Fitting an antibody to a gamma-butyrobetaine hydroxylase-like domain

How does an antibody grip a surface where oily side chains, acidic groups and bare peptide backbone lie side by side? Covering hydrocarbon releases water, but covering a polar group is costly unless it finds a new partner. This is the problem posed by a patch of strands and loops on our target, a gamma-butyrobetaine hydroxylase-like N-terminal domain-containing protein from Pseudomonadota.

The target sequence is MIPENIILSENKKELTLEYGATKSVMSAEFLRVNSPSAEVKGHSPAQKKTVSGKRAVSINSIELVGNYAIKLIFDDGHATGIYTWQYLKELFNGKDKIWKEYITELRKKGLNRD

The starting antibody Fv is VH: QVQLVQSGAEVKKPGSSVKVSCKASGYTFSIFAISWVRQAPGQGLEWMGRIDPRRDTANYAQKFQGRVTITADKSTSTAYMELSSLRSEDTAVYYCARELFVPNSGGTLGYWGQGTTVTVSS VL: QSVLTQPPSASGTPGQRVTISCSGSSSNIGSKGVNWYQQLPGTAPKLLIYDNNQRLRGVPDRFSGSKSGTSASLAISGLQSEDEADYYCAAWDSRTKTGVFGGGIKLTVL

In silico complex, binder last:
């Protein structure tokens, strides 16, 4: 599903995708720690990395990649994640569960969002 | 809500130029292209050109090449269309319109400004 | 002269189904998605259908689009008086790298 509208908040910490009446709001931190780049996802599920310390991250800019995706350029220098429309939808649909699992994983590893 | 608000009506002499503004709001301006379309009285829609604000690149219909300049100012979220060497046949309503993302397509115009009437008369 | 060809007018009575045609070429309709715009008198055009058959949100499902080869059609079932308007087909033309429109068709509801 392709969004009809894309809105980066004034403080650059929230991305809103609009699908008609439906709004998908995701934080820059959430998007950063779930970046689909090889640096975060690895080449297999076992290689997935728990990215920490990203509470304050913001999205500097957004680049359109063809008509199928966006690239998010974060203020921490991370710019290698290509977010397909399908992946963005999957992230939003699972947002609460993915976030809860992320926070749990941080605690297990002795990490935090700061 | 996506809004495109255009500058007011203009009356121009032949040989002069007109610059129409299109102020965009309700979305991240740099992501979506803006096209300009005109409509002469009693006539159909005519595509003039488009601007990609991120890349600051424009392309134009051949009919207007050399007379039209389309620009974007990202700091004010405003697109502009300037048409030079005006003739009486340039009398029309000029619209700006924001594109949608559509696979294997371009120029799908989902949101339109209210139109700007330009009258060219001596 | 418009790049895409539409008949200049069509008519129907309330409740009927009408079909509005549009002809193009391999560089536009034949390879790119077709858009349909409605223009009510004195107003800006409004997108109804994009990518051949995708209805924009808020457009009644009695509007439908289709494409075959280099030809496209907009069908309006259950015709209503408010459907009286000008209708334009449009597409991207890959040869000229421009948007192109049909000449428009005036639909009259009798």

Every structure here is predicted, and every binding outcome is computed from those models rather than measured. Residues are numbered sequentially along each chain, not by an antibody scheme. Each mutant is built on and compared with the best design so far, the reference.

1. What is the binding verdict on VH F101Y together with VL R57H? It is unfavorable, with weaker binding predicted. In the reference, VH Phe101 of CDR-H3 nestles among target Ile2, Ile6, Leu64 and Trp85, while VL Arg57 of CDR-L2 rests on target Gly20 and Ala21. The mutant cannot be placed reliably on the target. A hydroxyl may be unwelcome in such an oily patch, but either mutation could be responsible, and neither is kept.

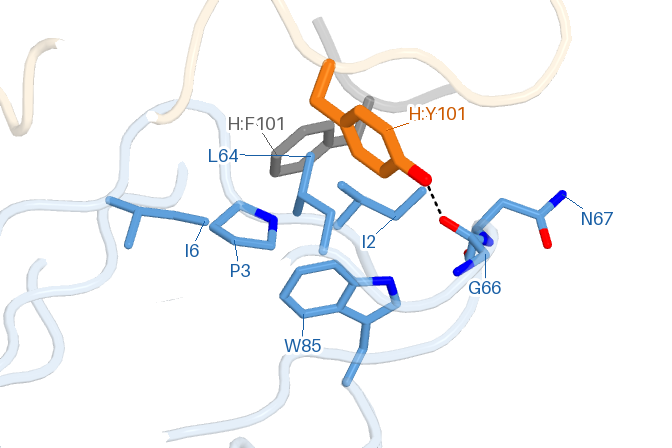
VH F101Y is shown near target Ile2, Ile6, Leu64 and Trp85, with the old side chain gray, the new one orange and target residues blue. These views use one predicted model apiece and draw its polar contacts as dashes; some don't hold up in repeat predictions, and the text doesn't count them.

2. Can the VL N53S mutant out-bind the reference? No, it is predicted to tie. Neither asparagine nor serine at this CDR-L2 position keeps in touch with the target, which probably explains the indifference. The reference stands.

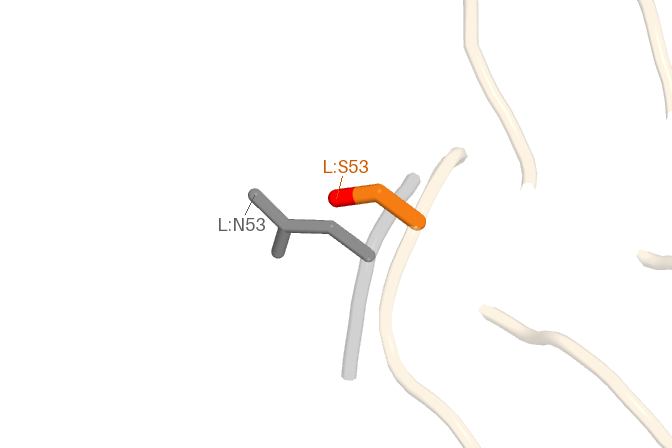
VL N53S is shown with no target residue near enough to draw.

3. Would dropping VH Y27L from the panel mean missing a better binder? No, predicted binding falls sharply, so it goes. VH Tyr27 in CDR-H1 only grazes target Asn5, Ile6 and Ile7, yet the mutant has no dependable bound arrangement. Such light contacts do not explain the loss. Perhaps the ring supports the loop's shape in a way leucine cannot.

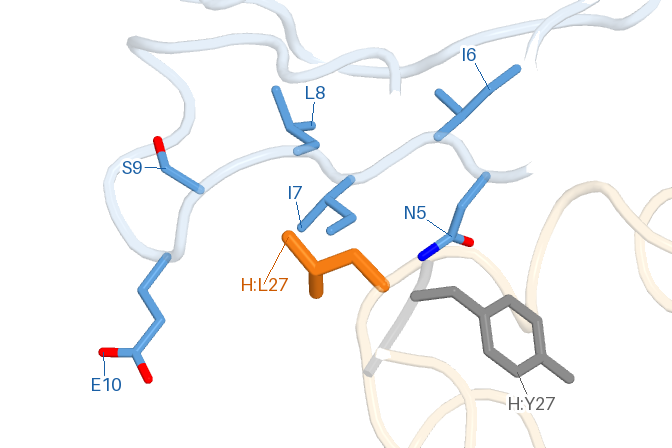
VH Y27L is laid onto the earlier design's pose, beside target Asn5 through Glu10.

4. How does the verdict fall on VH V102I? It is indifferent, with no real change in computed binding. The CDR-H3 valine brushes target Asn67, and isoleucine brushes target Ile2 instead. The extra carbon seems to find little to cover, and valine stays.

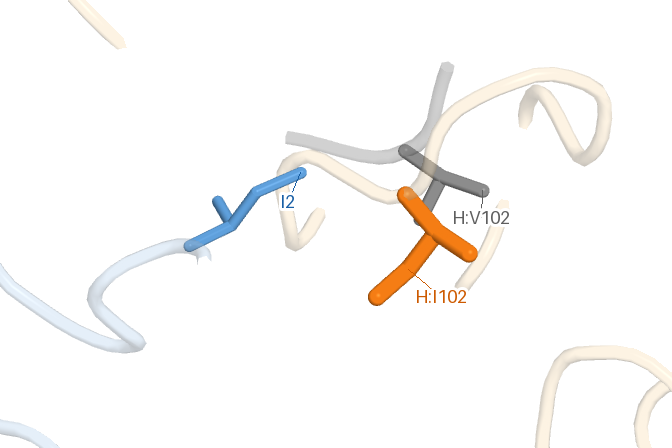
VH V102I is shown beside target Ile2.

5. Can VH R54N beat the reference? Yes, it is predicted to bind better. Arginine at this CDR-H2 position lies against target Glu63, whereas asparagine only skims target Ile62, Glu63 and Leu64. These contacts do not account for the gain, though a short, neutral side chain may be easier to accommodate beside this strand. R54N is carried forward.

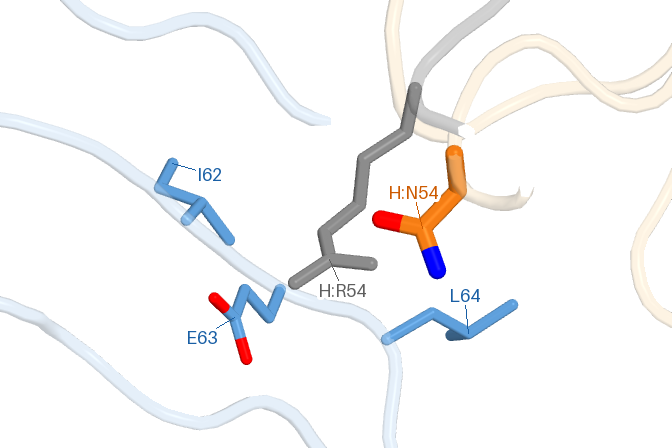
VH R54N is shown alongside target Ile62, Glu63 and Leu64.

6. If we set VH R98K aside, do we lose a better binder? No, modelled binding declines. Lysine preserves this CDR-H3 arginine's hydrogen bonds to target Asn5 and the backbone of target Glu4. However, the bond from the VH Gly26 backbone to target Asn5 disappears. Arginine's broad guanidinium group may organize the neighborhood in a way that charge alone cannot, and it is retained.

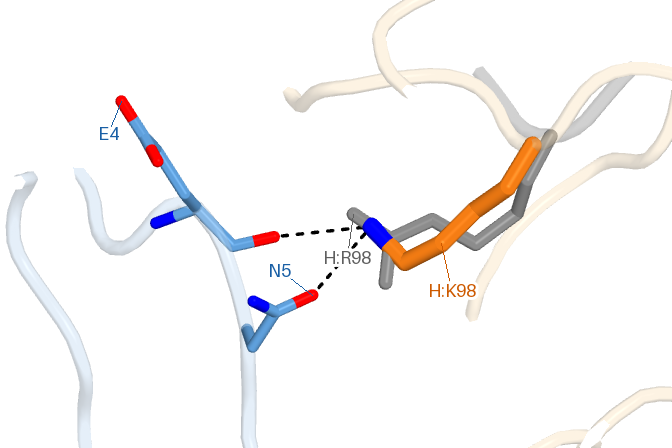
VH R98K is shown with target Glu4 and Asn5.

7. What is the verdict on VH G26V? It is unfavorable, since binding is expected to weaken. The CDR-H1 glycine hydrogen-bonds through its backbone to target Asn5, and valine trades that bond for a glancing touch on target Ile7. Glycine can adopt backbone angles that valine resists, which may be what this bond requires. Glycine remains.

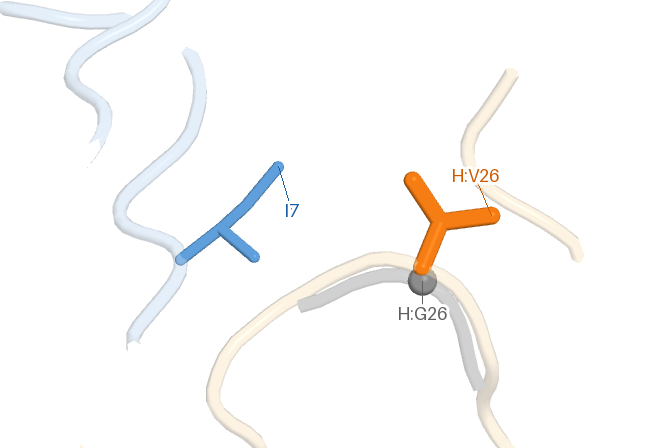
VH G26V is shown next to target Ile7.

8. Can the VH P103E mutant outdo the reference? No, the prediction is a draw. This CDR-H3 position shifts from target Ile2 to target Asn67. VH Asn54 now settles against target Leu64 and bonds to its backbone, while VH Phe101 leaves target Leu64 and Trp85 and meets Glu4. The gains and losses plausibly cancel, and proline stays.

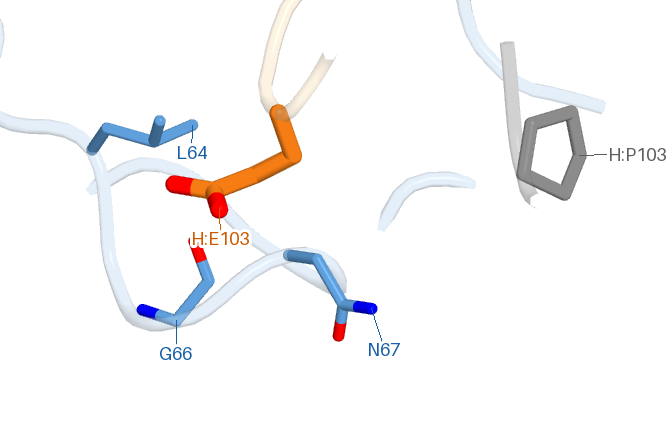
VH P103E is shown near target Leu64, Gly66 and Asn67, with the old binder laid onto the new pose.

9. Would leaving out VH F32R cost us a better binder? No, its predicted binding is weaker. The CDR-H1 phenylalanine covers target Asn5 and Ile6, whereas arginine turns to target Leu64. VH Thr28 also loses a hydrogen bond to the target Ile6 backbone, VH Phe101 loses target Trp85, and VL Arg57 loses target Ala21. Replacing a ring with a flexible, charged chain apparently unsettles the wider interface, so the reference holds.

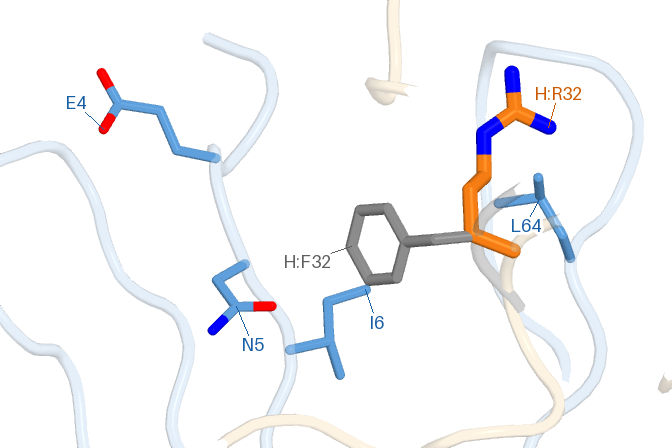
VH F32R is shown among target Glu4, Asn5, Ile6 and Leu64.

10. What verdict does VH F32W paired with VH N54K receive? An unfavorable one, as computed binding drops. Tryptophan keeps the contacts with target Asn5 and Ile6 and adds Glu4. Lysine replaces asparagine's light touch by leaning on target Glu63, much as arginine does in the starting design, and VL Arg57 loses target Ala21. The larger ring or the return of a long cation could be at fault, and neither is adopted.

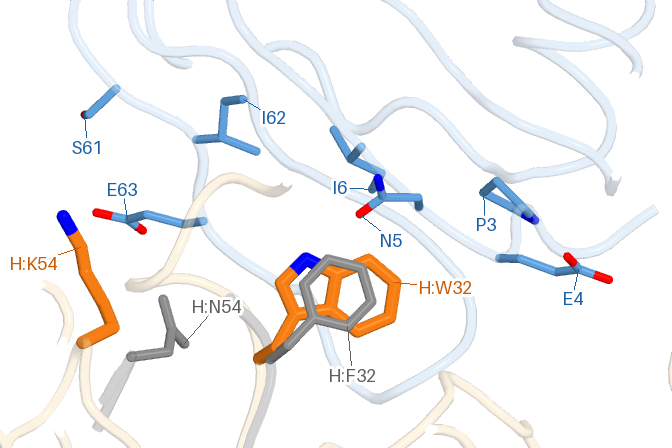
VH F32W and VH N54K are shown with target Pro3 through Ile6 and Ser61 through Glu63.

11. Can VH T28V combined with VL R57S out-bind the reference? Yes, by prediction it can. In CDR-H1, valine gives up threonine's side-chain hydrogen bonds to the backbone of target Ile6 and Leu8. It keeps the backbone-to-backbone bond with Ile6 and fits against target Ile6, Ile7, Leu8 and Ile62. Nearby, VH Ser30 gains a bond to the target Ile62 backbone, and VH Ile31 reaches target Glu63 and Leu64. VL Ser57 retains target Gly20 but not Ala21. Better hydrophobic burial is a plausible explanation, although neither mutation is tested alone. Both enter the reference.

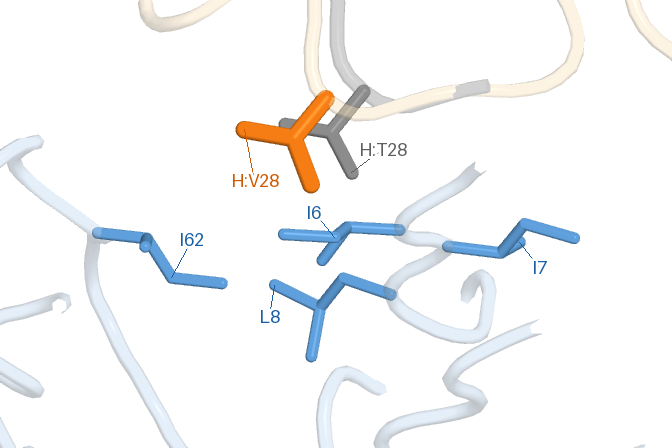
VH T28V is shown with target Ile6, Ile7, Leu8 and Ile62.

12. Would dropping VH F101I mean missing a better binder? Yes, it is predicted to bind more strongly, and it is kept. In the current reference, VH Phe101 touches target Ile2, Leu64 and Trp85. Isoleucine holds these and adds target Asn67, although VH Ile31 lets go of target Ile6. This patch seems to suit a compact, branched hydrocarbon better than a flat ring.

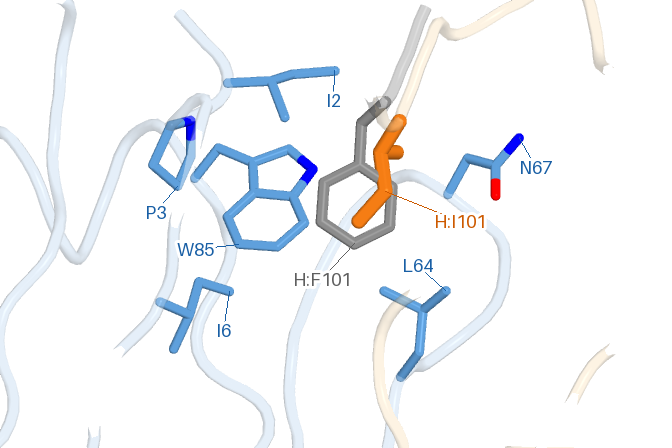
VH F101I is shown among target Ile2, Ile6, Leu64, Asn67 and Trp85.

13. What is the binding verdict on VH I31N with VH N54K? It is strongly unfavorable, with far weaker binding predicted. In the reference, VH Ile31 of CDR-H1 lies along target Ile62, Glu63 and Leu64, and VH Asn54 by now rests on Leu64 and bonds to its backbone. The mutant's placement is too uncertain to read new contacts, and this pair alone cannot apportion the blame. Both mutations are discarded.

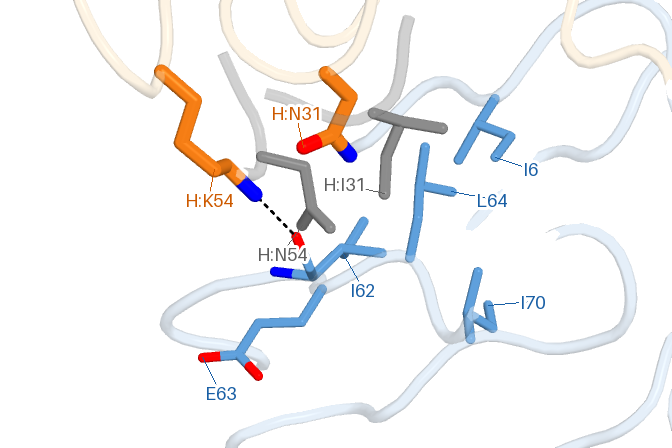
VH I31N and VH N54K are shown near target Ile6, Ile62, Glu63, Leu64 and Ile70.

14. Can VH I31N alone surpass the reference? No, its predicted binding falls far short. Asparagine touches target Ile6 and Ile62 and even bonds to the Ile62 backbone, but it abandons Glu63 and Leu64. VH Ser30 loses its own bond to that backbone, VH Val28 loses target Ile62, and VH Asn54 no longer rests on target Leu64. The new hydrogen bond seems poor payment for the lost packing. This mutation does great damage without N54K, and isoleucine stays.

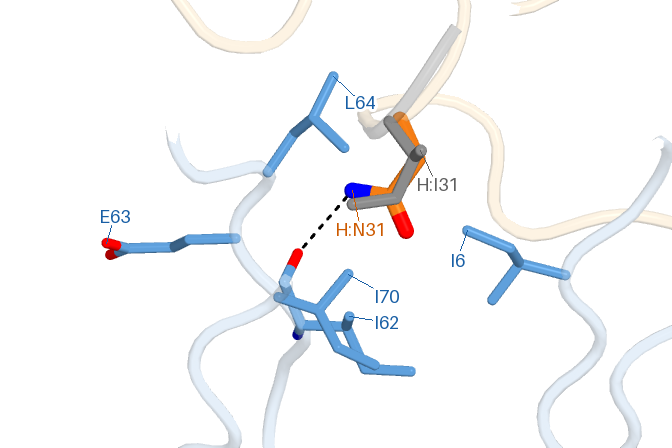
VH I31N is shown near target Ile6, Ile62, Glu63, Leu64 and Ile70.

The best design overall carries VH T28V, R54N and F101I with VL R57S. Its interface is modelled with confidence, and it is predicted to bind far better than the starting antibody.

Its sequence is VH: QVQLVQSGAEVKKPGSSVKVSCKASGYVFSIFAISWVRQAPGQGLEWMGRIDPNRDTANYAQKFQGRVTITADKSTSTAYMELSSLRSEDTAVYYCARELIVPNSGGTLGYWGQGTTVTVSS VL: QSVLTQPPSASGTPGQRVTISCSGSSSNIGSKGVNWYQQLPGTAPKLLIYDNNQRLSGVPDRFSGSKSGTSASLAISGLQSEDEADYYCAAWDSRTKTGVFGGGIKLTVL

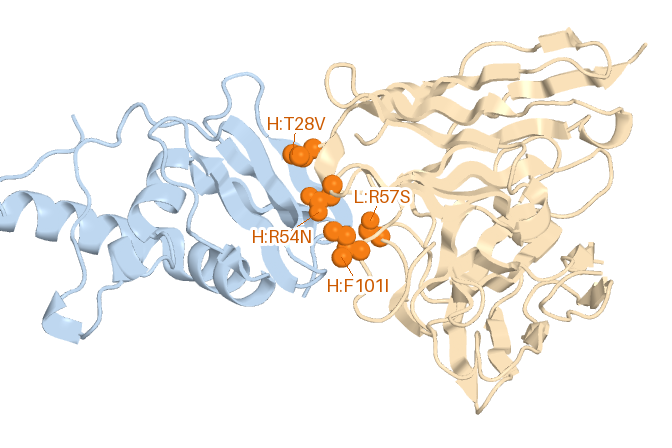
The whole final complex is shown with the target pale blue, the binder pale orange and side chains that differ from the start as orange spheres.

So what does this target want from a binder? The predictions favor branched hydrocarbon against its oily residues: VH Val28 by target Ile6 through Leu8, VH Ile31 along target Ile62 through Leu64, and VH Ile101 among target Ile2, Leu64 and Trp85. The evidence for VH Val28 is shared with VL Ser57, which meets target Glu4 and Gly20. The models also favor keeping the rings of VH Tyr27 and Phe32, with hydrogen bonds from VH Gly26 and Arg98 around target Glu4 and Asn5, and from the small, polar VH Ser30 and Asn54 to the backbone of target Ile62 and Leu64.

The predictions argue most strongly against asparagine at VH 31 and leucine at VH 27. They also disfavor valine at VH 26, lysine at VH 98, and arginine at VH 32 or 54, even though acidic target residues lie nearby.